Reading a minibinder against a bacterial Uma2 endonuclease

The target is a bacterial endonuclease of the Uma2 family, or possibly one domain of it. Its site combines helices, a strand and loops, with hydrophobic side chains lying among charged ones. The binder is a helical protein of 65 residues. No experiment stands behind these structures or binding outcomes; all are predictions.

Target sequence: MTQLIRLLDPFVRGHGLGEIFPGPIDILFGEGDYLEPDLVFVSAGDAHLVTDRGVEGPPDLIVEIVSPSTAARDRGLKRDRYRLFGVPEYWVVDPHASSVEVWHFADGADACQAFASEETLQWRPRPDGPALAIDVAELVGGR

Starting binder: SDFDYLIRHYERNPFSLRIIRFLIRRLAALRNPSREERRKFNLYRAVYEYFRRAYGDEFMRRYIR

Here is the predicted structure of the unmutated complex.
Amino acid sequence: MTQLIRLLDPFVRGHGLGEIFPGPIDILFGEGDYLEPDLVFVSAGDAHLVTDRGVEGPPDLIVEIVSPSTAARDRGLKRDRYRLFGVPEYWVVDPHASSVEVWHFADGADACQAFASEETLQWRPRPDGPALAIDVAELVGGR
Amino acid sequence: SDFDYLIRHYERNPFSLRIIRFLIRRLAALRNPSREERRKFNLYRAVYEYFRRAYGDEFMRRYIR
């Protein structure tokens, strides 16, 4: 968690892109449905979703940090729920496997882009905006 | 009360207080806030101050900012 905030927060704040909210944080989808991801990013254009109850609608990025006991759910049922609720980008950070899996649901593909610890993940919160190059080793190796 | 509800809500995870900090900043930036916006601003500041007093300035700086 701390590494995720350290890597992402300065970039989004420095470019006025939005806000990082570490969790677990309530994401509310209506009628009592909610999920509590480990981290969310809400773009500046979606700031109205943030209320004193949490985030009331799909944030622009959801990150789950998995353990061996939760990994199948985060890659399966949770992923499907986030996709159905309209979340455009979903990351599964697996410190045990030293990997990050990225789904871009807006592309219509269910296949993940997997990144190993020696690779660099490019994150572009807005299609026409700046990108952050993330050393995956730093993302998965923090304690 | 609204205050008591928010205290119970935010006790669950200290990092969630970043939401209250964000809302305070957004309300503080309003040029001509409504009566309800002023009420919420005062409420959120009271909630934030409660946790600042409970956890101290070092904890709030380390984990919220």

At the start, the binder's second helix lays F15, I19, F22 and L23 across a patch that includes the target's F21, P22, I25 and V50. The binder's L6, Y10 and Y44 gather around target D52, while its R18 forms a salt bridge with target D9. Each variant is made from the best design so far and compared with it.

Would S to T at position 16 strengthen how the binder grips the target? Yes, predicted binding improves, and the mutation is carried forward. Both side chains only graze target P22 and P24 from the second helix, but binder R18 now also rests against target F21. Threonine's extra methyl group may subtly adjust how the helix sits.

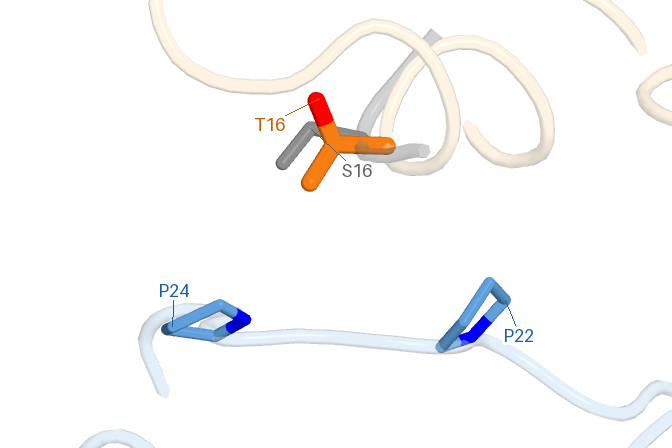
S to T at position 16 beside target P22 and P24, with the old side chain gray, the new one orange and target residues blue. These views use one predicted model apiece and draw its polar contacts as dashes; the discussion ignores those that don't recur across predictions.

I to L at position 19, with I to V at position 64: keep or toss, binding-wise? Toss; predicted binding is far worse, with no reliable placement on the target. Binder I19 nestles against target F21, I25, V50 and G54, while binder I64 has no lasting contact. Leucine branches differently and may fit that patch poorly, though the mutations are not separated.

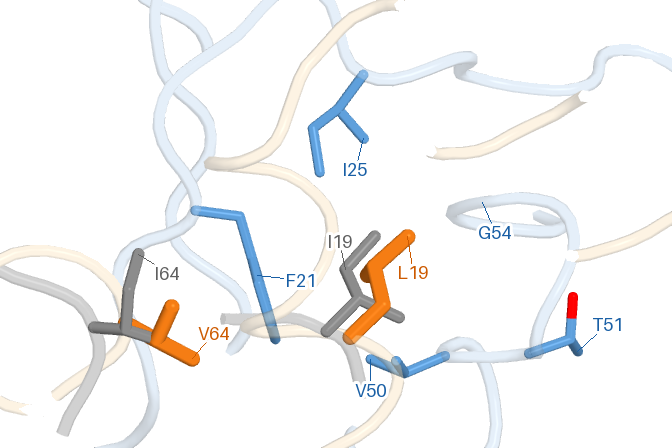
I to L at position 19 and I to V at position 64, with target F21, I25, V50 and G54.

Is a variant with L to E at position 6, R to T at 12, F to S at 22 and R to E at 25 worth pursuing for binding? No, it is predicted to bind far worse and finds no convincing pose. It gives up binder F22's packing around target F21 and V50, along with salt bridges to target E36 and E19. New glutamates near target D52 and E19 could add repulsion, so there are several suspects.

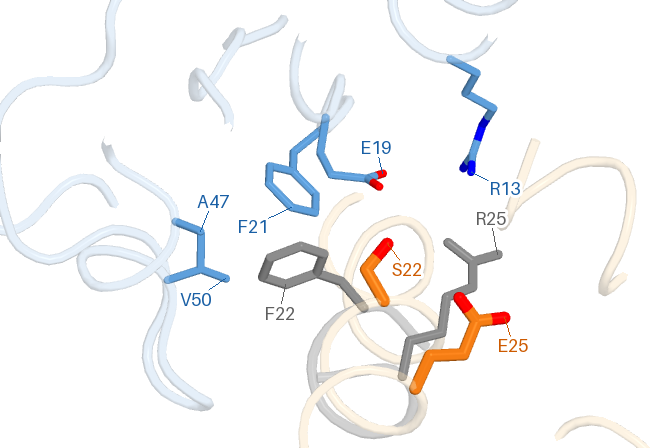
F to S at position 22 and R to E at 25, laid onto the earlier pose near target E19, F21 and V50.

Would L to S at position 6, N to S at 13, L to M at 23 and R to K at 65 tighten the grip? No, the modelled grip is far weaker and the pose uncertain. Both leucines lean on the target loop carrying D52, binder N13 hydrogen-bonds to the backbone of target G23, and binder R65 pairs with target D9. Even modest substitutions may add up when they disturb so much of the site.

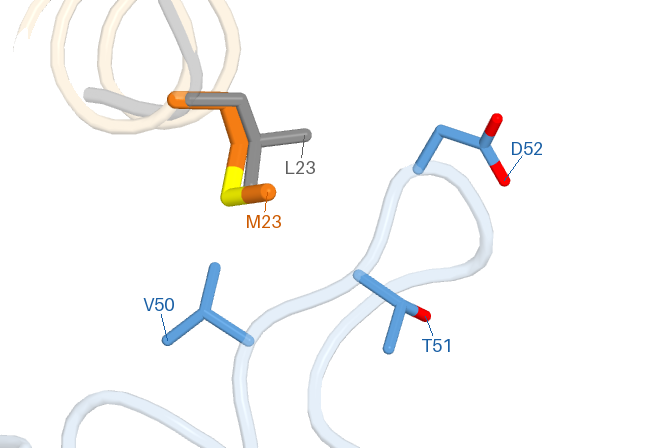
L to M at position 23, laid onto the earlier pose beside target V50, T51 and D52.

F to W at position 15: keep or toss? Toss; computed binding falls sharply, and no dependable pose emerges. Binder F15 sits against target P22, a familiar pairing of aromatic ring and proline. Tryptophan is also aromatic, but its larger ring system may be hard to accommodate in this design.

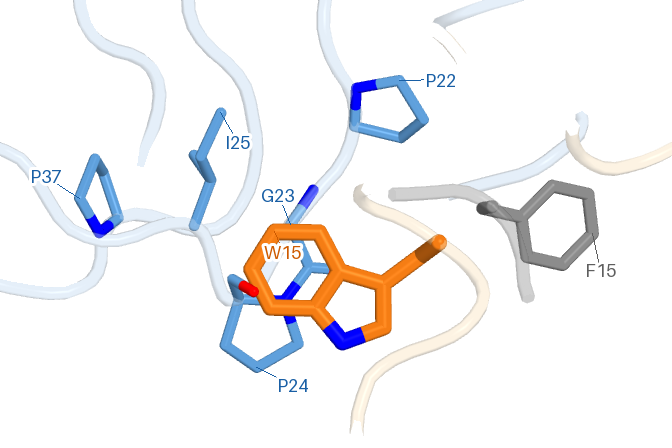
F to W at position 15, laid onto the earlier pose near target P22, G23 and P24.

Is T to E at position 16, with Y to T at position 63, worth pursuing? No, predicted binding is much worse, without a trustworthy pose. Binder T16 only brushes target P22 and P24, and binder Y63 brushes target T2. Prolines offer a carboxylate no partner, which may matter, but such light contacts do not settle the cause.

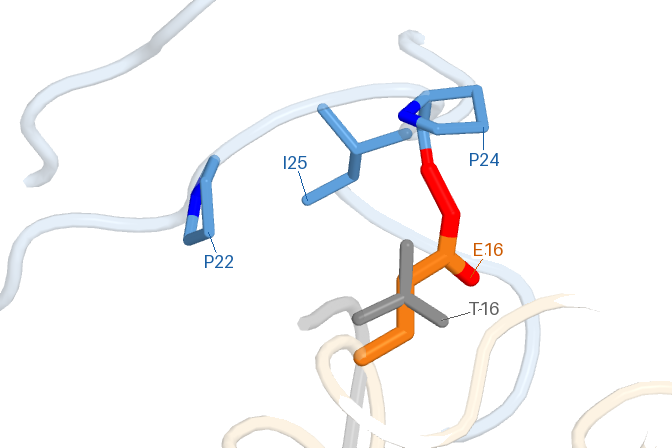
T to E at position 16, near target P22, P24 and I25.

Would R to Y at position 18 strengthen the hold? No, it is predicted to weaken it, and the pose becomes uncertain. Binder R18 bridges to target D9, hydrogen-bonds to the backbone of target I20, and lies along target F21 and P22. Tyrosine cannot supply the charge, and arginine's contacts seem to outweigh its closeness to the positive target R13.

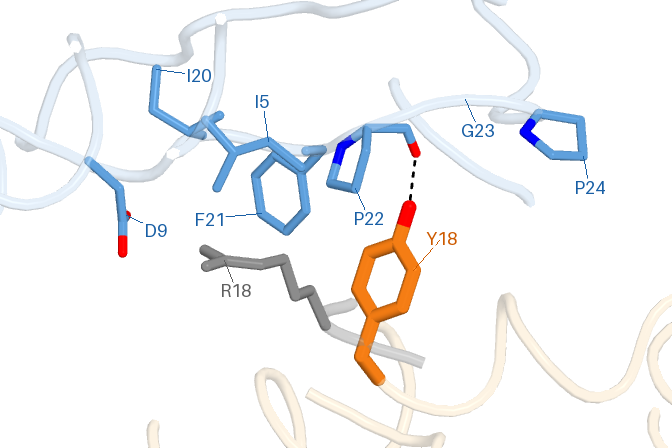
R to Y at position 18, among target D9, I20, F21 and P22.

F to D at position 15: keep or toss for binding? Toss; the prediction is far worse, with no settled placement. A ring resting on target P22 becomes a short, negative side chain. Aspartate probably covers the proline poorly and is costly to shield from water.

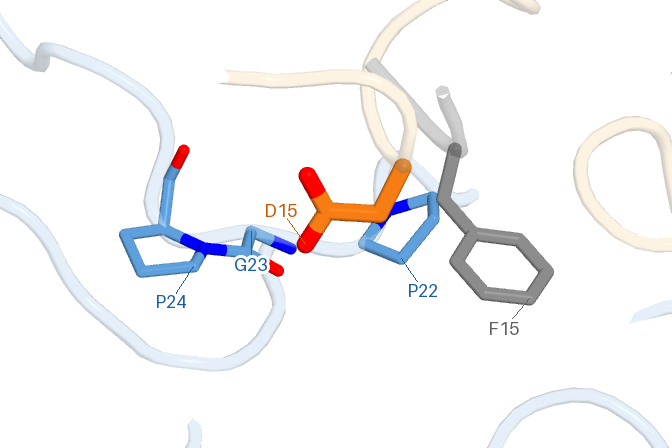
F to D at position 15, laid onto the earlier pose by target P22, G23 and P24.

Is the variant with R to N at position 12 worth pursuing? No, it is expected to bind far worse and has no reliable pose. Binder R12 reaches from the first helix to form a salt bridge with target E36. Asparagine is shorter and neutral, so losing that link is a plausible cause.

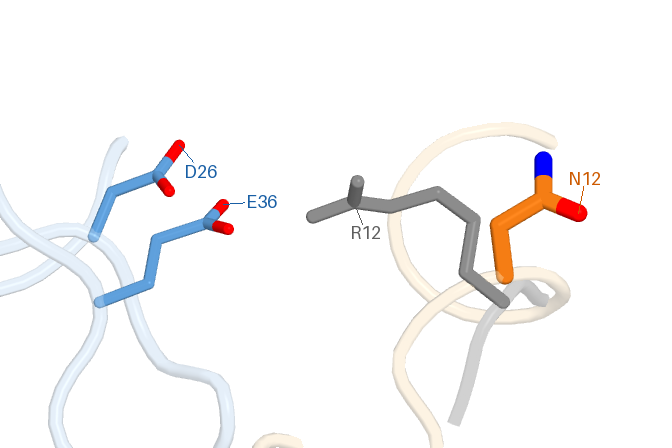
R to N at position 12, laid onto the earlier pose near target D26 and E36.

Would L to A at position 6, L to D at 23, R to P at 25 and R to M at 26 improve the grip? No, modelled binding drops steeply and the pose is unresolved. The leucines that cover the target's V50 to D52 stretch are gone, as are binder R25's salt bridge to target E19 and binder R26's hydrogen bond to the backbone of target A47. Proline may also distort the second helix, but no single mutation can be blamed.

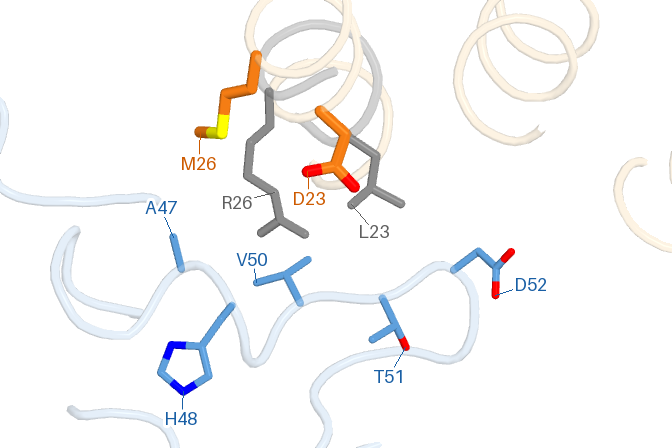
L to D at position 23 and R to M at 26, laid onto the earlier pose by target A47, V50, T51 and D52.

Y to R at position 5, with P to I at position 14: keep or toss? Keep; predicted binding improves, and this becomes the best design so far. Binder Y5 has no steady contact, whereas R5 just reaches the oppositely charged target D52. Position 14, in the second helix, stays clear of the target either way. Binder R65 also no longer lies near target R13, easing a like-charge encounter. This variant alone cannot divide the credit.

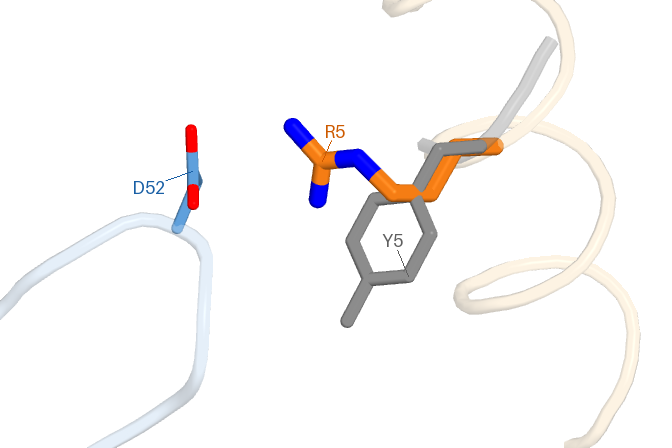
Y to R at position 5, beside target D52.

Is R to Y at position 21 worth pursuing for binding? Yes, it is predicted to bind better and is carried forward. Neither side chain at this second-helix position makes steady contact with the target, and binder F15 actually loosens its packing against target P22. The contacts do not explain the gain.

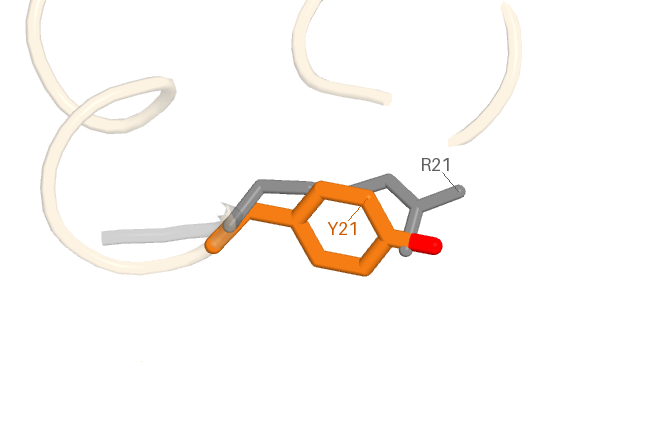
R to Y at position 21, with no target residue close enough to be drawn.

Would R to E at position 18 and L to E at position 23 strengthen the grip? No, the computed grip is far weaker, with no credible pose. One glutamate replaces the partner of target D9, and the other replaces a leucine lying against target V50, T51 and D52. Both bring negative charge toward an aspartate, so either could be repelled.

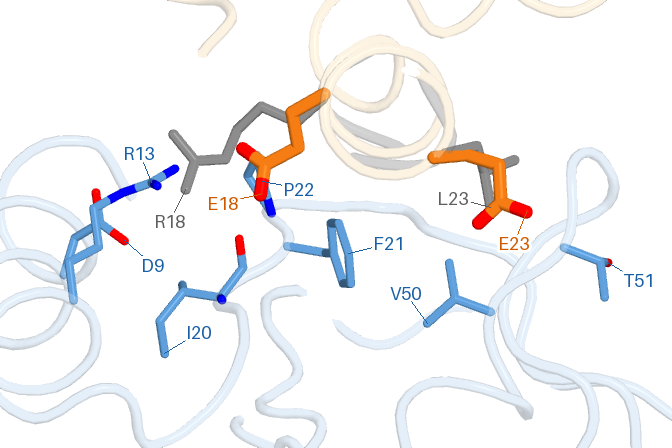
R to E at position 18 and L to E at 23, laid onto the earlier pose near target D9, R13, P22 and V50.

H to S at position 9, F to A at 15, R to V at 18 and R to N at 26: keep or toss? Toss; predicted binding is far worse, and the binder shifts. Binder V18 still meets target P22 but loses the links to target D9 and I20. Binder S9 and N26 make no steady contact, and A15 only skims target P22 and G23. Binder Y10 also loses its hydrogen bond to target D52, and binder I19 leaves target V50 and G54, so the damage spreads beyond the mutated positions.

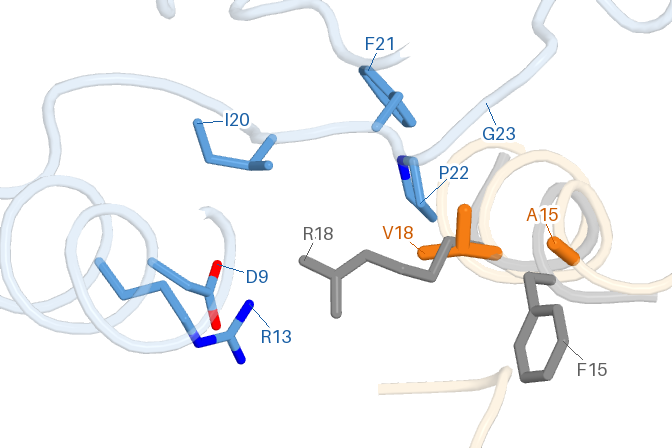
R to V at position 18 and F to A at 15, with target D9, I20, F21 and P22.

Is F to R at position 15 worth pursuing? No, in this design it is predicted to bind far worse, with no dependable placement. Binder F15 now only grazes target P22, so lost packing hardly explains a drop this large.

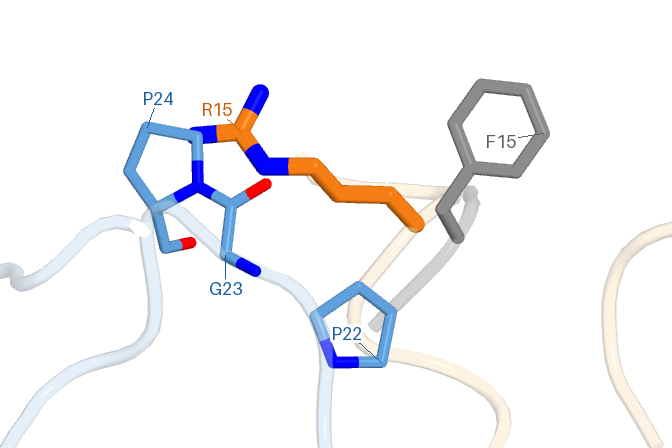
F to R at position 15, laid onto the earlier pose near target P22, G23 and P24.

Would L to N at position 6 firm up the hold? No, predicted binding is much weaker. Binder L6 rests against target D52, while asparagine makes no steady contact. Binder Y10 loses its hydrogen bond to that residue's backbone, and binder I19 comes away from target V50 and G54. New packing of binder F15 against target T2 and P22 does not compensate. The leucine seems to help seat the binder on this loop.

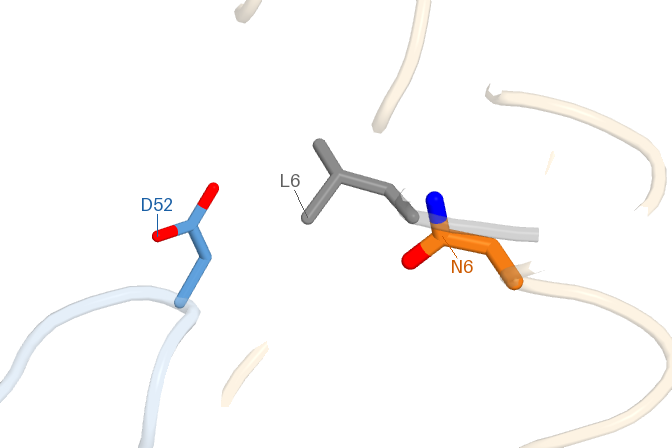
L to N at position 6, beside target D52.

E to G at position 11, F to R at 15, R to P at 31 and R to E at 62: keep or toss? Keep; predicted binding improves, and all four are carried forward. Binder R15 lightly touches target T2 as well as P22, while the other positions have no steady contact before or after. The arginine that fared so badly alone is accepted in this company. The other mutations may alter the binder's shape or charge balance, but the contacts do not show how.

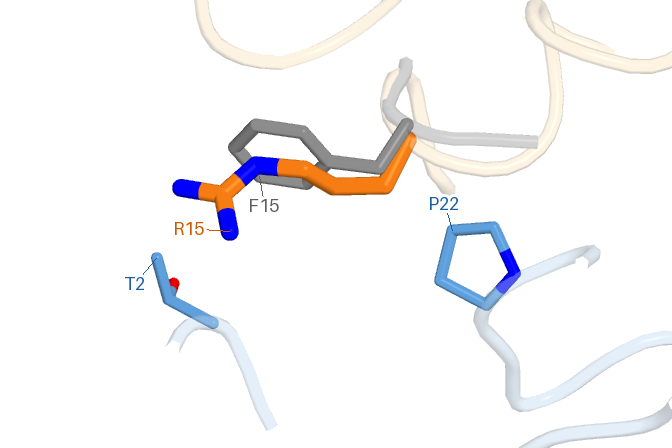
F to R at position 15, near target T2 and P22.

Is R to Y at position 5, restoring the original residue, worth pursuing? No, it is predicted to bind worse. Binder R5 by now forms a salt bridge with target D52. Tyrosine lies against target R53 instead, and binder I19 loses touch with target G54. This isolates position 5 and suggests that the charge pair is worth more than the ring's packing.

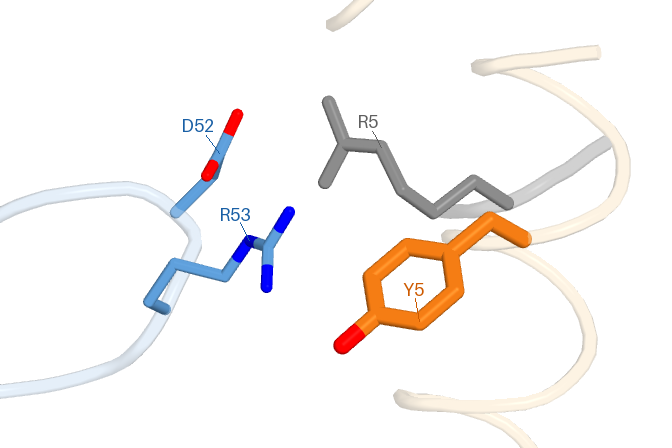
R to Y at position 5, with target D52 and R53.

Would R to Y at position 15 and R to Q at position 26 strengthen the grip? No, predicted binding stays roughly where it was, and neither is adopted. Binder Y15 still brushes target P22, though no longer T2, and binder Q26 grazes target A47 as arginine did. Both positions appear peripheral in this design.

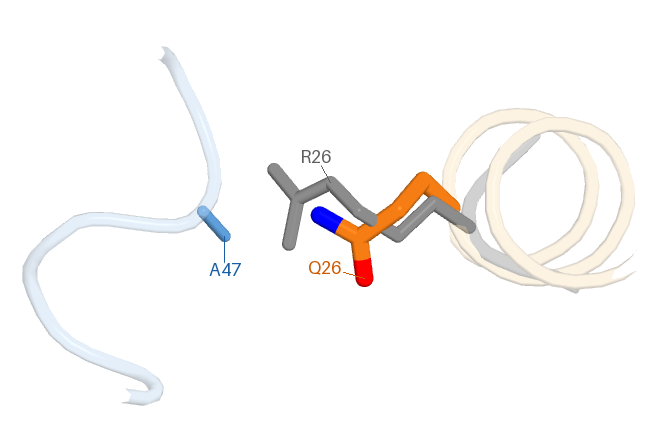
R to Q at position 26, beside target A47.

The best design overall carries R5, G11, I14, R15, T16, Y21, P31 and E62. It is predicted to bind far better than the start, and its modelled interface is confident.

Final binder: SDFDRLIRHYGRNIRTLRIIYFLIRRLAALPNPSREERRKFNLYRAVYEYFRRAYGDEFMREYIR

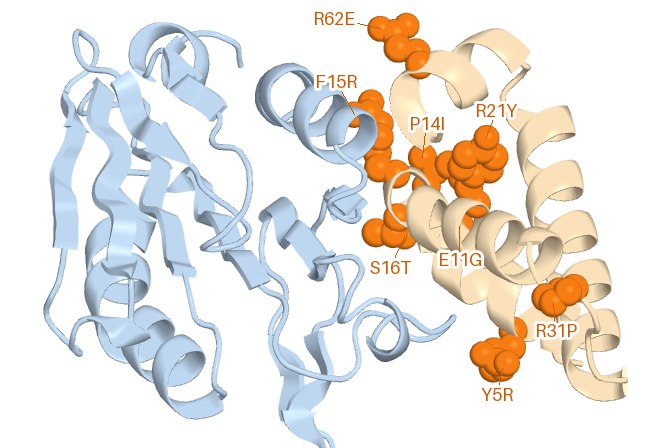
The whole final complex, with the target pale blue, the binder pale orange and side chains that differ from the start as orange spheres.

The predictions favor a hydrophobic face on the second helix, with binder I19, F22 and L23 covering target F21, I25 and V50. These three were only changed alongside other positions, so their individual worth is uncertain. Around target D52, the predictions favor arginine at binder position 5 for a salt bridge and leucine at 6 for packing, with binder Y10 and Y44 supplying hydrogen bonds. Across the site, they favor arginine at 18, which serves target D9, the I20 backbone, F21 and P22 together. Binder R25 pairs with target E19, and binder N13 hydrogen-bonds to the backbone of target P24.

Threonine is preferred to serine at binder position 16, and tyrosine to arginine at 21. Arginine at 12 is safer than asparagine, although its salt bridge is absent from the final model. The predictions discourage small polar residues at 6, loss of the arginine at 18, and acidic side chains facing target D9, E19 or D52. Position 15 depends on the rest of the binder, so a substitution there is best judged in the design that will carry it.